# Reading a minibinder interface on phosphomannomutase

Let's begin with the surface of phosphomannomutase that this binder covered: a helix carrying charged and hydrophobic side chains, and several neighbouring loops. Every structure and effect on binding here came from a prediction model, with no laboratory measurement.

Target sequence: MARDEKTIFLFDVDGTLSESRAKMPEKMGKMLESLRRKVRIGFVGGSDLAKQKEQVGDNILEIFDYGFPENGVSFYKNGTLESQEKIIDVLGEEFYKEFANFVLRYLSDIDLPIKRGNFIEYRNSMINISPIGRNCSREERMKFFELDKKEKFREKMVTAMRDRFKDSCLVFSIGGQISIDCFPKGWDKTYCLRHIKKEGVENVYFFGDMTMEGGNDYEIYNHKDVHGISVGNPDDTYRKVDQALKKIGLGGLEEN

Starting minibinder, 92 residues: GLTEEERKEREAKFFYKQVKKLRKESVEKFAKKVPKDASPEEIEEMALDAEKLLRHEFDRMLDDYGDDLLPYAKEVLKEYKKLFREKVKELR

Folding the sequences together gives this model.
């Protein structure tokens, strides 16, 4: 049977192709090889390509037809970088300077228990803001995390930033122990769909493990143009890929 | 002051205390959302979702520290569903 070029199976990596923070099992690699003969396949994750390689392997771009590290802000097709957007090109330098100045003034005016360095970390697809600075020690960030639960430093700062920049494309969320993540609206996993729709694909199946409200797969799982499939672990992913193939008439993973 | 080993031990104990506290808060938050007429299967599904959200939170913390603290996070997650079921039962 010829490959269905109108269908893509798209996978989150962590917790879906591999156990959380672990390497992808050999069985899943063989699954992807078999699946690719039937439909197009891709991966999507919030992390950069290097992080995805740690879990899947250095050959990750050879395994998949499409790669979407950083939610697709970096887009790979058949192993080749096709496009890479930069947050600065969306925001513009004058806006970014205004934003950075606001953040620095805000932080200068609040009484934090410590202040270190790297308060604003500029990254390719997002800006990381850390009220005590990312240069802090593990102990210092743990103490801040505990204090922040009571004093709501990050929550208050997010409120202030949302108000000041309400007319911008920026969204803000509290992340980890010491950070606020700042990125353009729509730069979640659904970002990759803009690339996929240009590829002649009519059917998009997404497999992810964090599909509940508050999870990082929630938006793409619930997207109107995506057939979302929630999975619990790599073995469940295997079973549900097999089921999806059978439902769409392409035969299961053990069938040609 | 502290030796390198004493510093790492102190950080690990602090991390362990924090992740246990987050587990307690997560169990309380999500168990309260379970409908009174939820089936056992629905309760288990909700427990799994809540555990995954907590694991994601732990993973974000571990991104800041590296994987040497992973065993503590895994240990804390072992009891999640048991504690969740106990809390749901308490609230009914």
């Amino acid at each position: 049977m010829a490959r269905d070029e109108k269908t893509i199976f798209l996978f989150d990596v962590d917790g879906t192709l591999s156990e959380s923070r672990a390497k992808m099992p050999e069985k899943m690699g063989k699954m992807l090889e078999s699946l690719r003969r039937k439909v197009r396949i891709g991966f999507v994750g919030g992390s950069d390509l290097a992080k995805q390689k740690e879990q899947v392997g250095d050959n990750i771009l050879e395994i998949f037809d499409y790669g979407f590290p950083e939610n697709g802000v970096s887009f790979y097709k058949n192993g080749t970088l096709e496009s890479q957007e930069k947050i600065i090109d969306v925001l513009g330098e004058e806006f970014y300077k205004e934003f950075a100045n606001f953040v620095l003034r805000y932080l200068s005016d609040i009484d934090l228990p410590i202040k270190r360095g790297n308060f604003i970390e500029y990254r390719n697809s997002m800006i990381n803001i850390s009220p005590i600075g990312r240069n802090c020690s593990r102990e210092e960030r743990m103490k801040f995390f505990e204090l922040d639960k009571k004093e709501k430093f990050r929550e208050k700062m997010v409120t202030a930033m949302r108000d000041r920049f309400k007319d911008s494309c920026l969204v803000f969320s509290i992340g980890g122990q010491i950070s606020i993540d700042c990125f353009p609206k729509g730069w979640d996993k659904t970002y990759c769909l803009r690339h996929i729709k240009k590829e002649g694909v009519e059917n998009v199946y997404f497999f992810g493990d964090m599909t509940m409200e508050g999870g990082n797969d929630y938006e793409i799982y619930n997207h109107k143009d995506v057939h979302g499939i929630s999975v619990g672990n790599p073995d469940d992913t295997y079973r549900k890929v097999d089921q999806a193939l059978k439902k769409i008439g392409l035969g299961g993973l053990e069938e040609n | 002051g502290l030796t390198e080993e004493e510093r790492k031990e102190r950080e690990a104990k602090f991390f362990y205390k924090q992740v246990k506290k987050l587990r307690k808060e997560s169990v309380e938050k999500f168990a309260k959302k379970v409908p009174k007429d939820a089936s056992p299967e629905e309760i288990e599904e909700m427990a799994l979702d809540a555990e995954k959200l907590l694991r994601h939170e732990f993973d974000r913390m571990l991104d800041d520290y590296g994987d040497d603290l992973l065993p503590y996070a895994k240990e804390v997650l072992k009891e999640y569903k048991k504690l969740f079921r106990e809390k749901v039962k308490e609230l009914r």

Each variant was built on, and compared with, the best design so far, which we'll call the reference. Substitutions always name binder residues.

## R10E and D49N

Here's what R10E and D49N did: they sharply lowered predicted affinity. R10, on helix 1, had formed a salt bridge with target E139, while D49, on helix 2, lay against target M212. Charge repulsion at position 10 was plausible, but there was no reliable modelled complex to inspect.

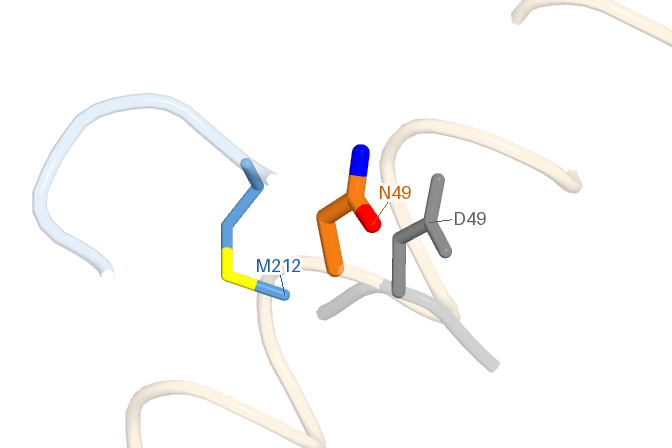
D49N beside target M212, with the old side chain gray, the new one orange and the target blue. In every panel, a dashed line is a polar contact in that particular model; a bond that most other predictions lack is treated as absent in the text.

## L53F and Y65L

For L53F with Y65L, the computed verdict was beneficial. On helix 2, F53 kept the contact with target M212 and added G214. L65 gave up tyrosine's hydrogen bond to target Q177 but still nestled against R138, R141, M142 and Q177, and binder Q18 now hydrogen-bonded to Q177. Neither substitution could be credited alone, and both entered the reference.

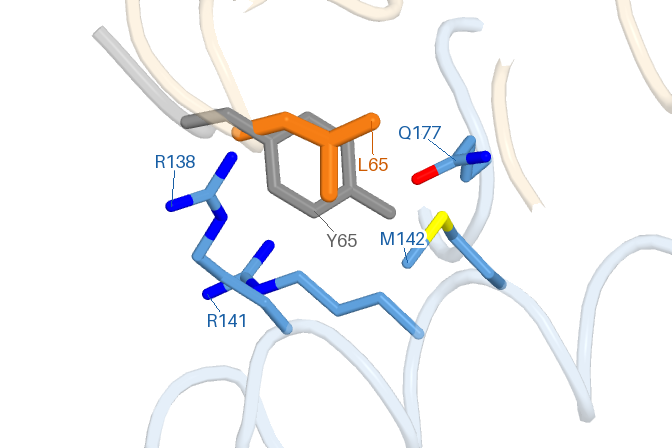
Y65L among target R138, R141, M142 and Q177.

## F53L and D59N

Bearing F53L and D59N, the binder was predicted to bind more strongly. The restored leucine touched target M212 and G214, as phenylalanine had. N59, on helix 2, kept the hydrogen bonds to target S20 and R21 while removing a negative charge near target D14. Relieved repulsion was a likely explanation, though D59N was never tried alone. This became the reference.

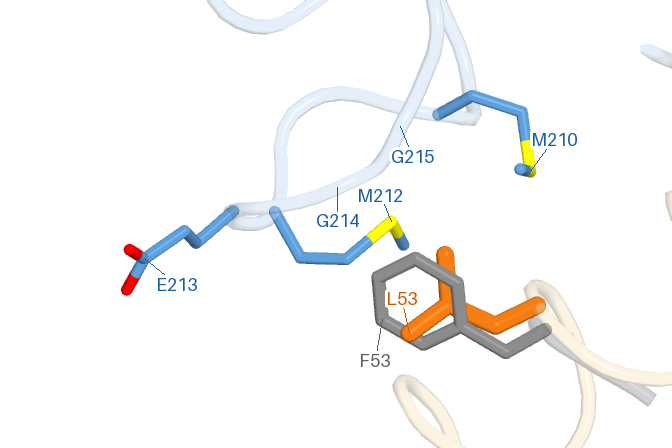
F53L beside target M212 and G214.

## L22Y

The L22Y variant showed far poorer predicted binding. Leucine, on helix 1, had rested on target F145; tyrosine met target K149 instead, and binder Q18 lost hydrogen bonds to target M142 and Q177. The larger ring probably fitted badly and disturbed its neighbours.

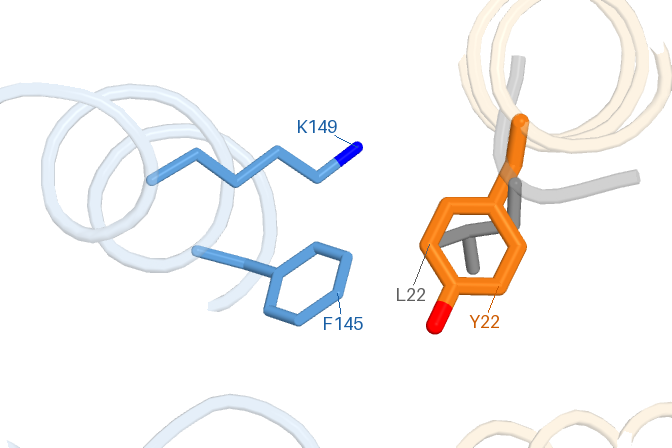
L22Y with target F145 and K149.

## A47K and R60S

As long as A47K and R60S were included, the binder was expected to underperform the reference. Both sat on helix 2, where position 47 made no lasting target contact either way. Serine traded arginine's salt bridge to target D181 and contact with G175 for a hydrogen bond to the G176 backbone. The contacts couldn't tell us which substitution was responsible.

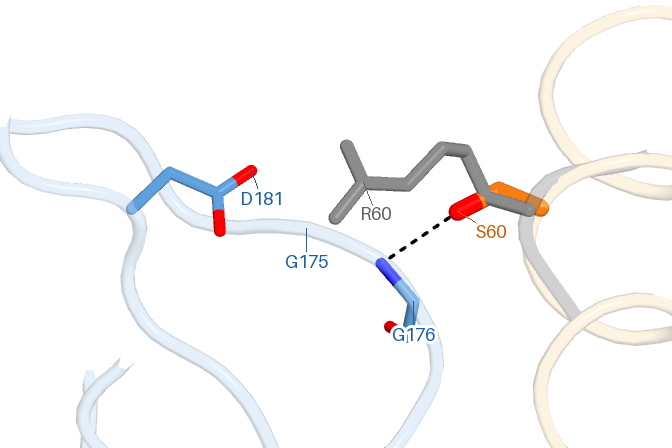
R60S with target G175, G176 and D181.

## R60L

Were the binder to take on R60L, the prediction said, binding would be about the same. Leucine lost the bridge to target D181 and only grazed G175 and G176. That bridge therefore looked dispensable, and its loss alone was unlikely to explain the previous variant. The reference kept R60.

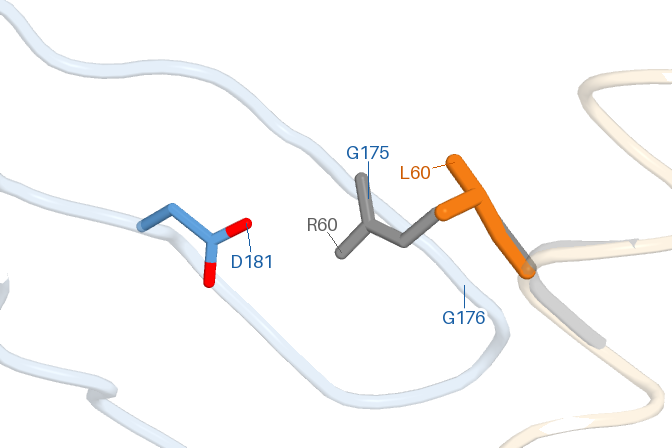
R60L with target G175, G176 and D181.

## L65F and L70K

Here's what L65F and L70K did: they cut predicted affinity severely. L65 had fitted against target R138, M142 and Q177, while L70, on helix 3, brushed target R21. Crowding at 65 or a positive charge near R21 might have mattered, but the variant couldn't be placed with confidence.

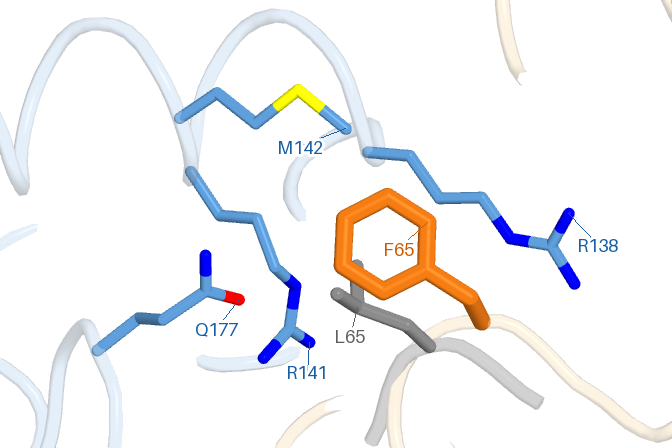
L65F among target R138, R141, M142 and Q177.

## K52H

For K52H, the computed verdict was detrimental. Lysine, on helix 2, had lain along target M212 and hydrogen-bonded to the backbones of D209 and V231. Histidine kept only the D209 bond, suggesting that this loop suited lysine's long, flexible reach.

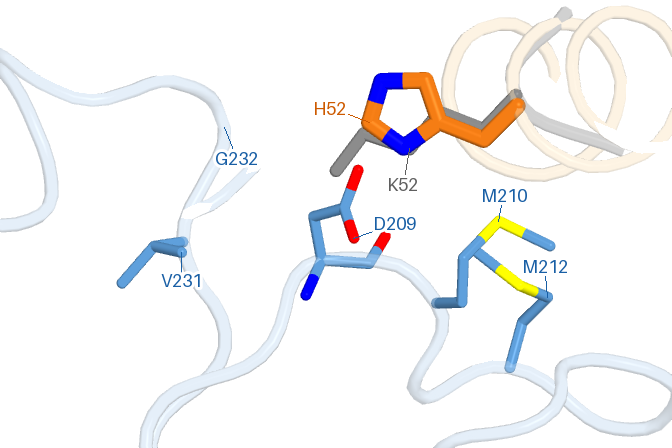
K52H with target D209, M212 and V231.

## K52T and M61T

Bearing K52T and M61T, the binder was predicted to bind far less strongly. No dependable arrangement emerged. Threonine was presumably too short to replace lysine's hydrogen bonds, and M61, further along helix 2, had rested against target Q177, so either change could have contributed.

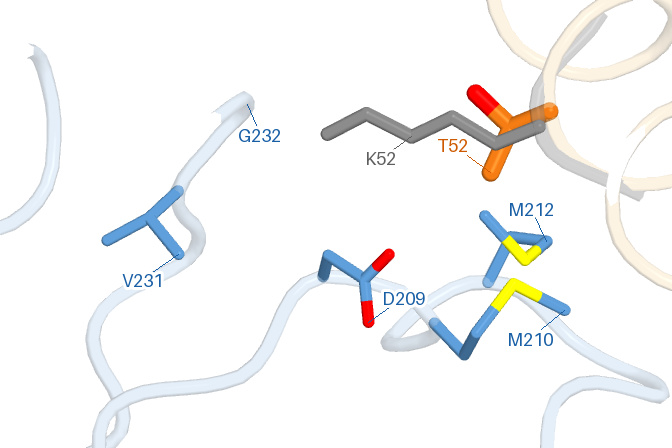
K52T with target D209, M212 and V231.

## F14Y and D49W

The variant with F14Y and D49W showed much poorer modelled binding. F14, on helix 1, had touched target M142, K143 and E146; tyrosine kept only M142. W49 still met target M212, but binder L53 lost target G214. Added bulk at either site may have shifted the fit.

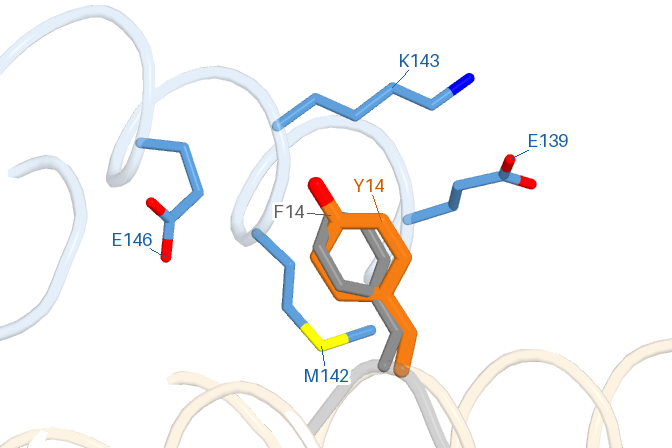
F14Y with target E139, M142, K143 and E146.

## F14M

With F14M included, the binder was expected to outbind the reference. Methionine stayed on target M142 and exchanged K143 and E146 for E139. A flexible hydrophobic chain may have followed this helix better than a rigid ring. F14M joined Y65L and D59N in the reference.

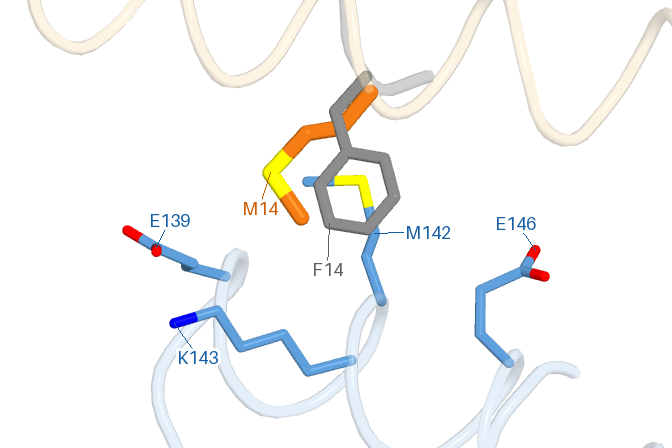
F14M with target E139, M142, K143 and E146.

## D63P and D67N

Were the binder to take on D63P and D67N, the predicted result would be a large loss of binding. These aspartates, on helices 2 and 3, had both formed salt bridges with target R21. N67 managed a hydrogen bond, P63 hardly reached it, and binder N59 lost its backbone bond there. Besides removing charge, proline may have distorted the helix.

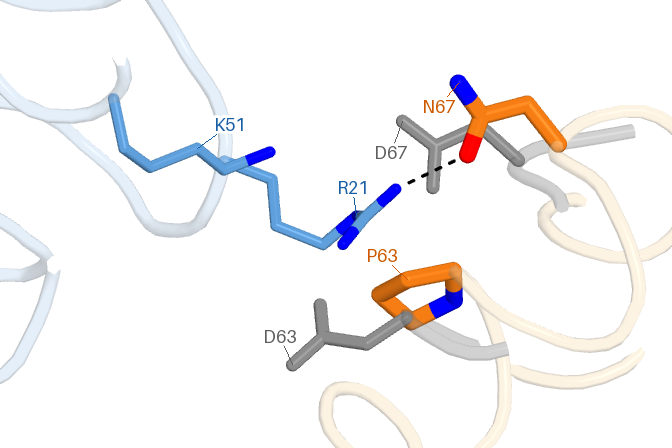
D63P and D67N with target R21 and K51.

## F15V and N59I

Here's what F15V and N59I did: they greatly lowered predicted affinity. No trustworthy complex was modelled. F15, on helix 1, had only skimmed target M142, whereas N59 had hydrogen-bonded to target S20 and R21. Isoleucine seemed ill suited to that polar site, although valine could have shared the blame.

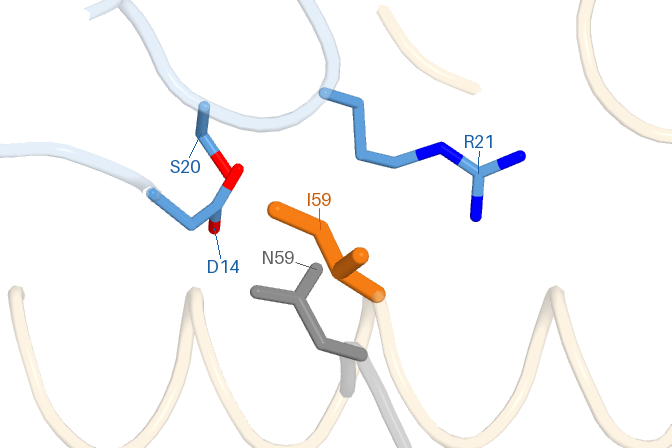
N59I with target D14, S20 and R21.

## L53N

For L53N, the computed verdict was detrimental. Leucine had covered target M212 and G214; asparagine scarcely met M212, and binder D49 lost its contact there too. This patch apparently preferred a hydrophobic partner.

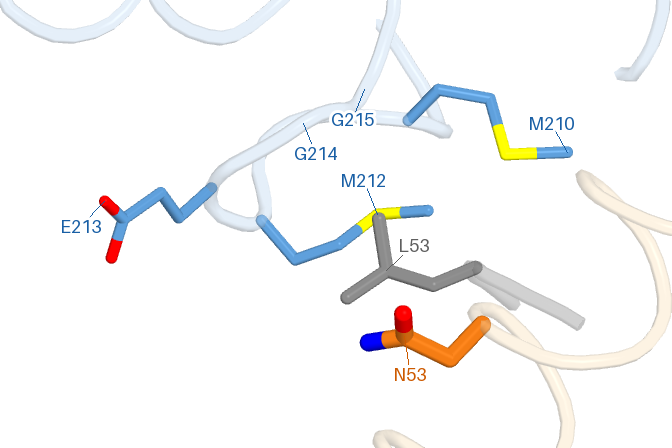
L53N beside target M212 and G214.

## K52V and D68E

Bearing K52V and D68E, the binder was predicted to bind less strongly. Valine touched target M210 and M212 but lost lysine's bonds to D209 and V231. E68, on helix 3, preserved the salt bridge to target R138, which made position 52 the likelier cause.

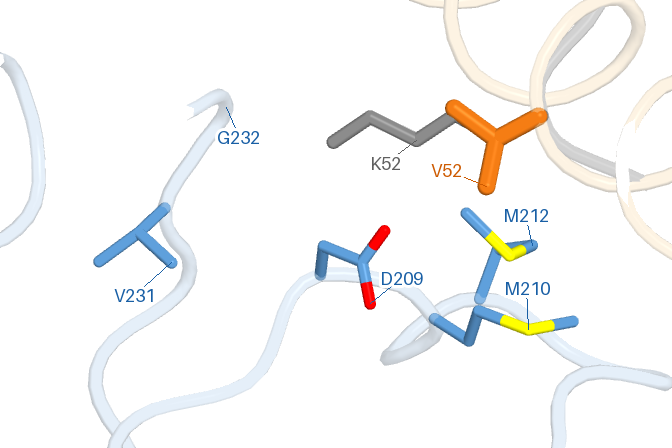
K52V with target D209, M210, M212 and V231.

## F15E and L62Y

The variant with F15E and L62Y showed far poorer predicted binding. E15 gained a salt bridge to target R138, but binder E11 lost its own, and binder L65 lost its backbone hydrogen bond there. On helix 2, Y62 only grazed target R21, where leucine had nestled. The new bridge may simply have displaced existing interactions.

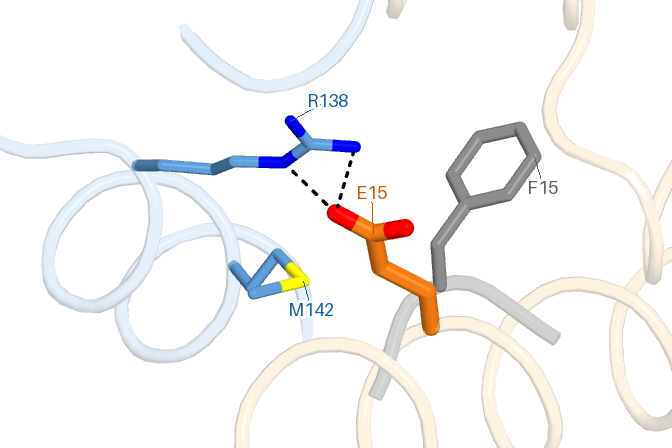
F15E with target R138 and M142.

## K8E and L53A

As long as K8E and L53A were included, the binder was expected to fall far behind the reference. Position 8, on helix 1, had no consistent target contact before or after. Alanine lost target G214 and nearly lost M212, echoing L53N, though a contribution from the charge reversal couldn't be excluded.

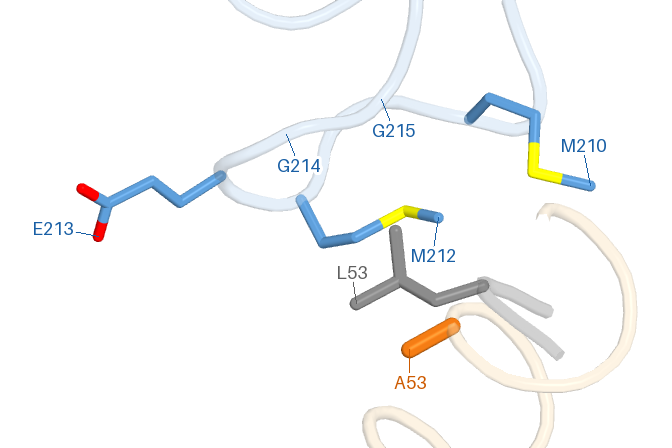
L53A beside target M212 and G214.

## What this target wanted from a binder

The best design overall carried F14M, D59N and Y65L. Its predicted binding was far better than the start's, and its interface was confidently modelled.

Final sequence: GLTEEERKEREAKMFYKQVKKLRKESVEKFAKKVPKDASPEEIEEMALDAEKLLRHEFNRMLDDLGDDLLPYAKEVLKEYKKLFREKVKELR

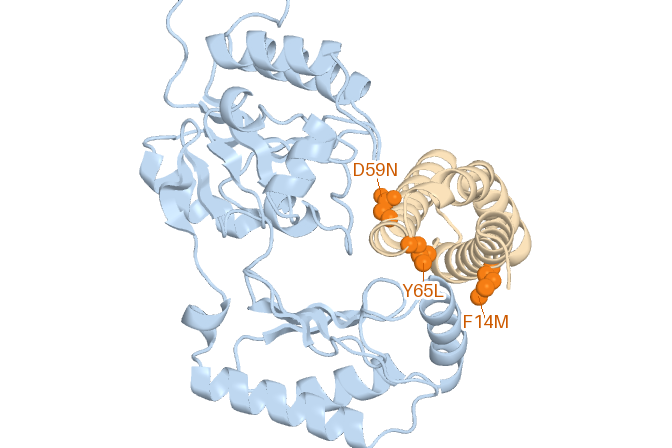
The whole final complex, with the target pale blue, the binder pale orange and side chains differing from the start as orange spheres.

So what did the predictions favor? Along the target helix, they favored non-aromatic hydrophobic side chains: binder M14 on target M142, L22 on target F145 and, though never tested alone, L65 by target R138 and Q177. At the target's M212 loop, they favored a sizeable hydrophobic residue at 53 and a lysine at 52 that reached the backbone.

Around target R21, the preferred arrangement was a neutral, polar N59 near target D14, leucine at 62, and aspartates at 63 and 67. Position 60 tolerated leucine despite losing a salt bridge.

The predictions argued against tyrosine at 22, shorter side chains at 52, and small or polar ones at 53. More tentatively, since these came in pairs, they also disfavored added bulk at 14, 49, 62 or 65, and stripping away the binder's polar and acidic partners for target R21.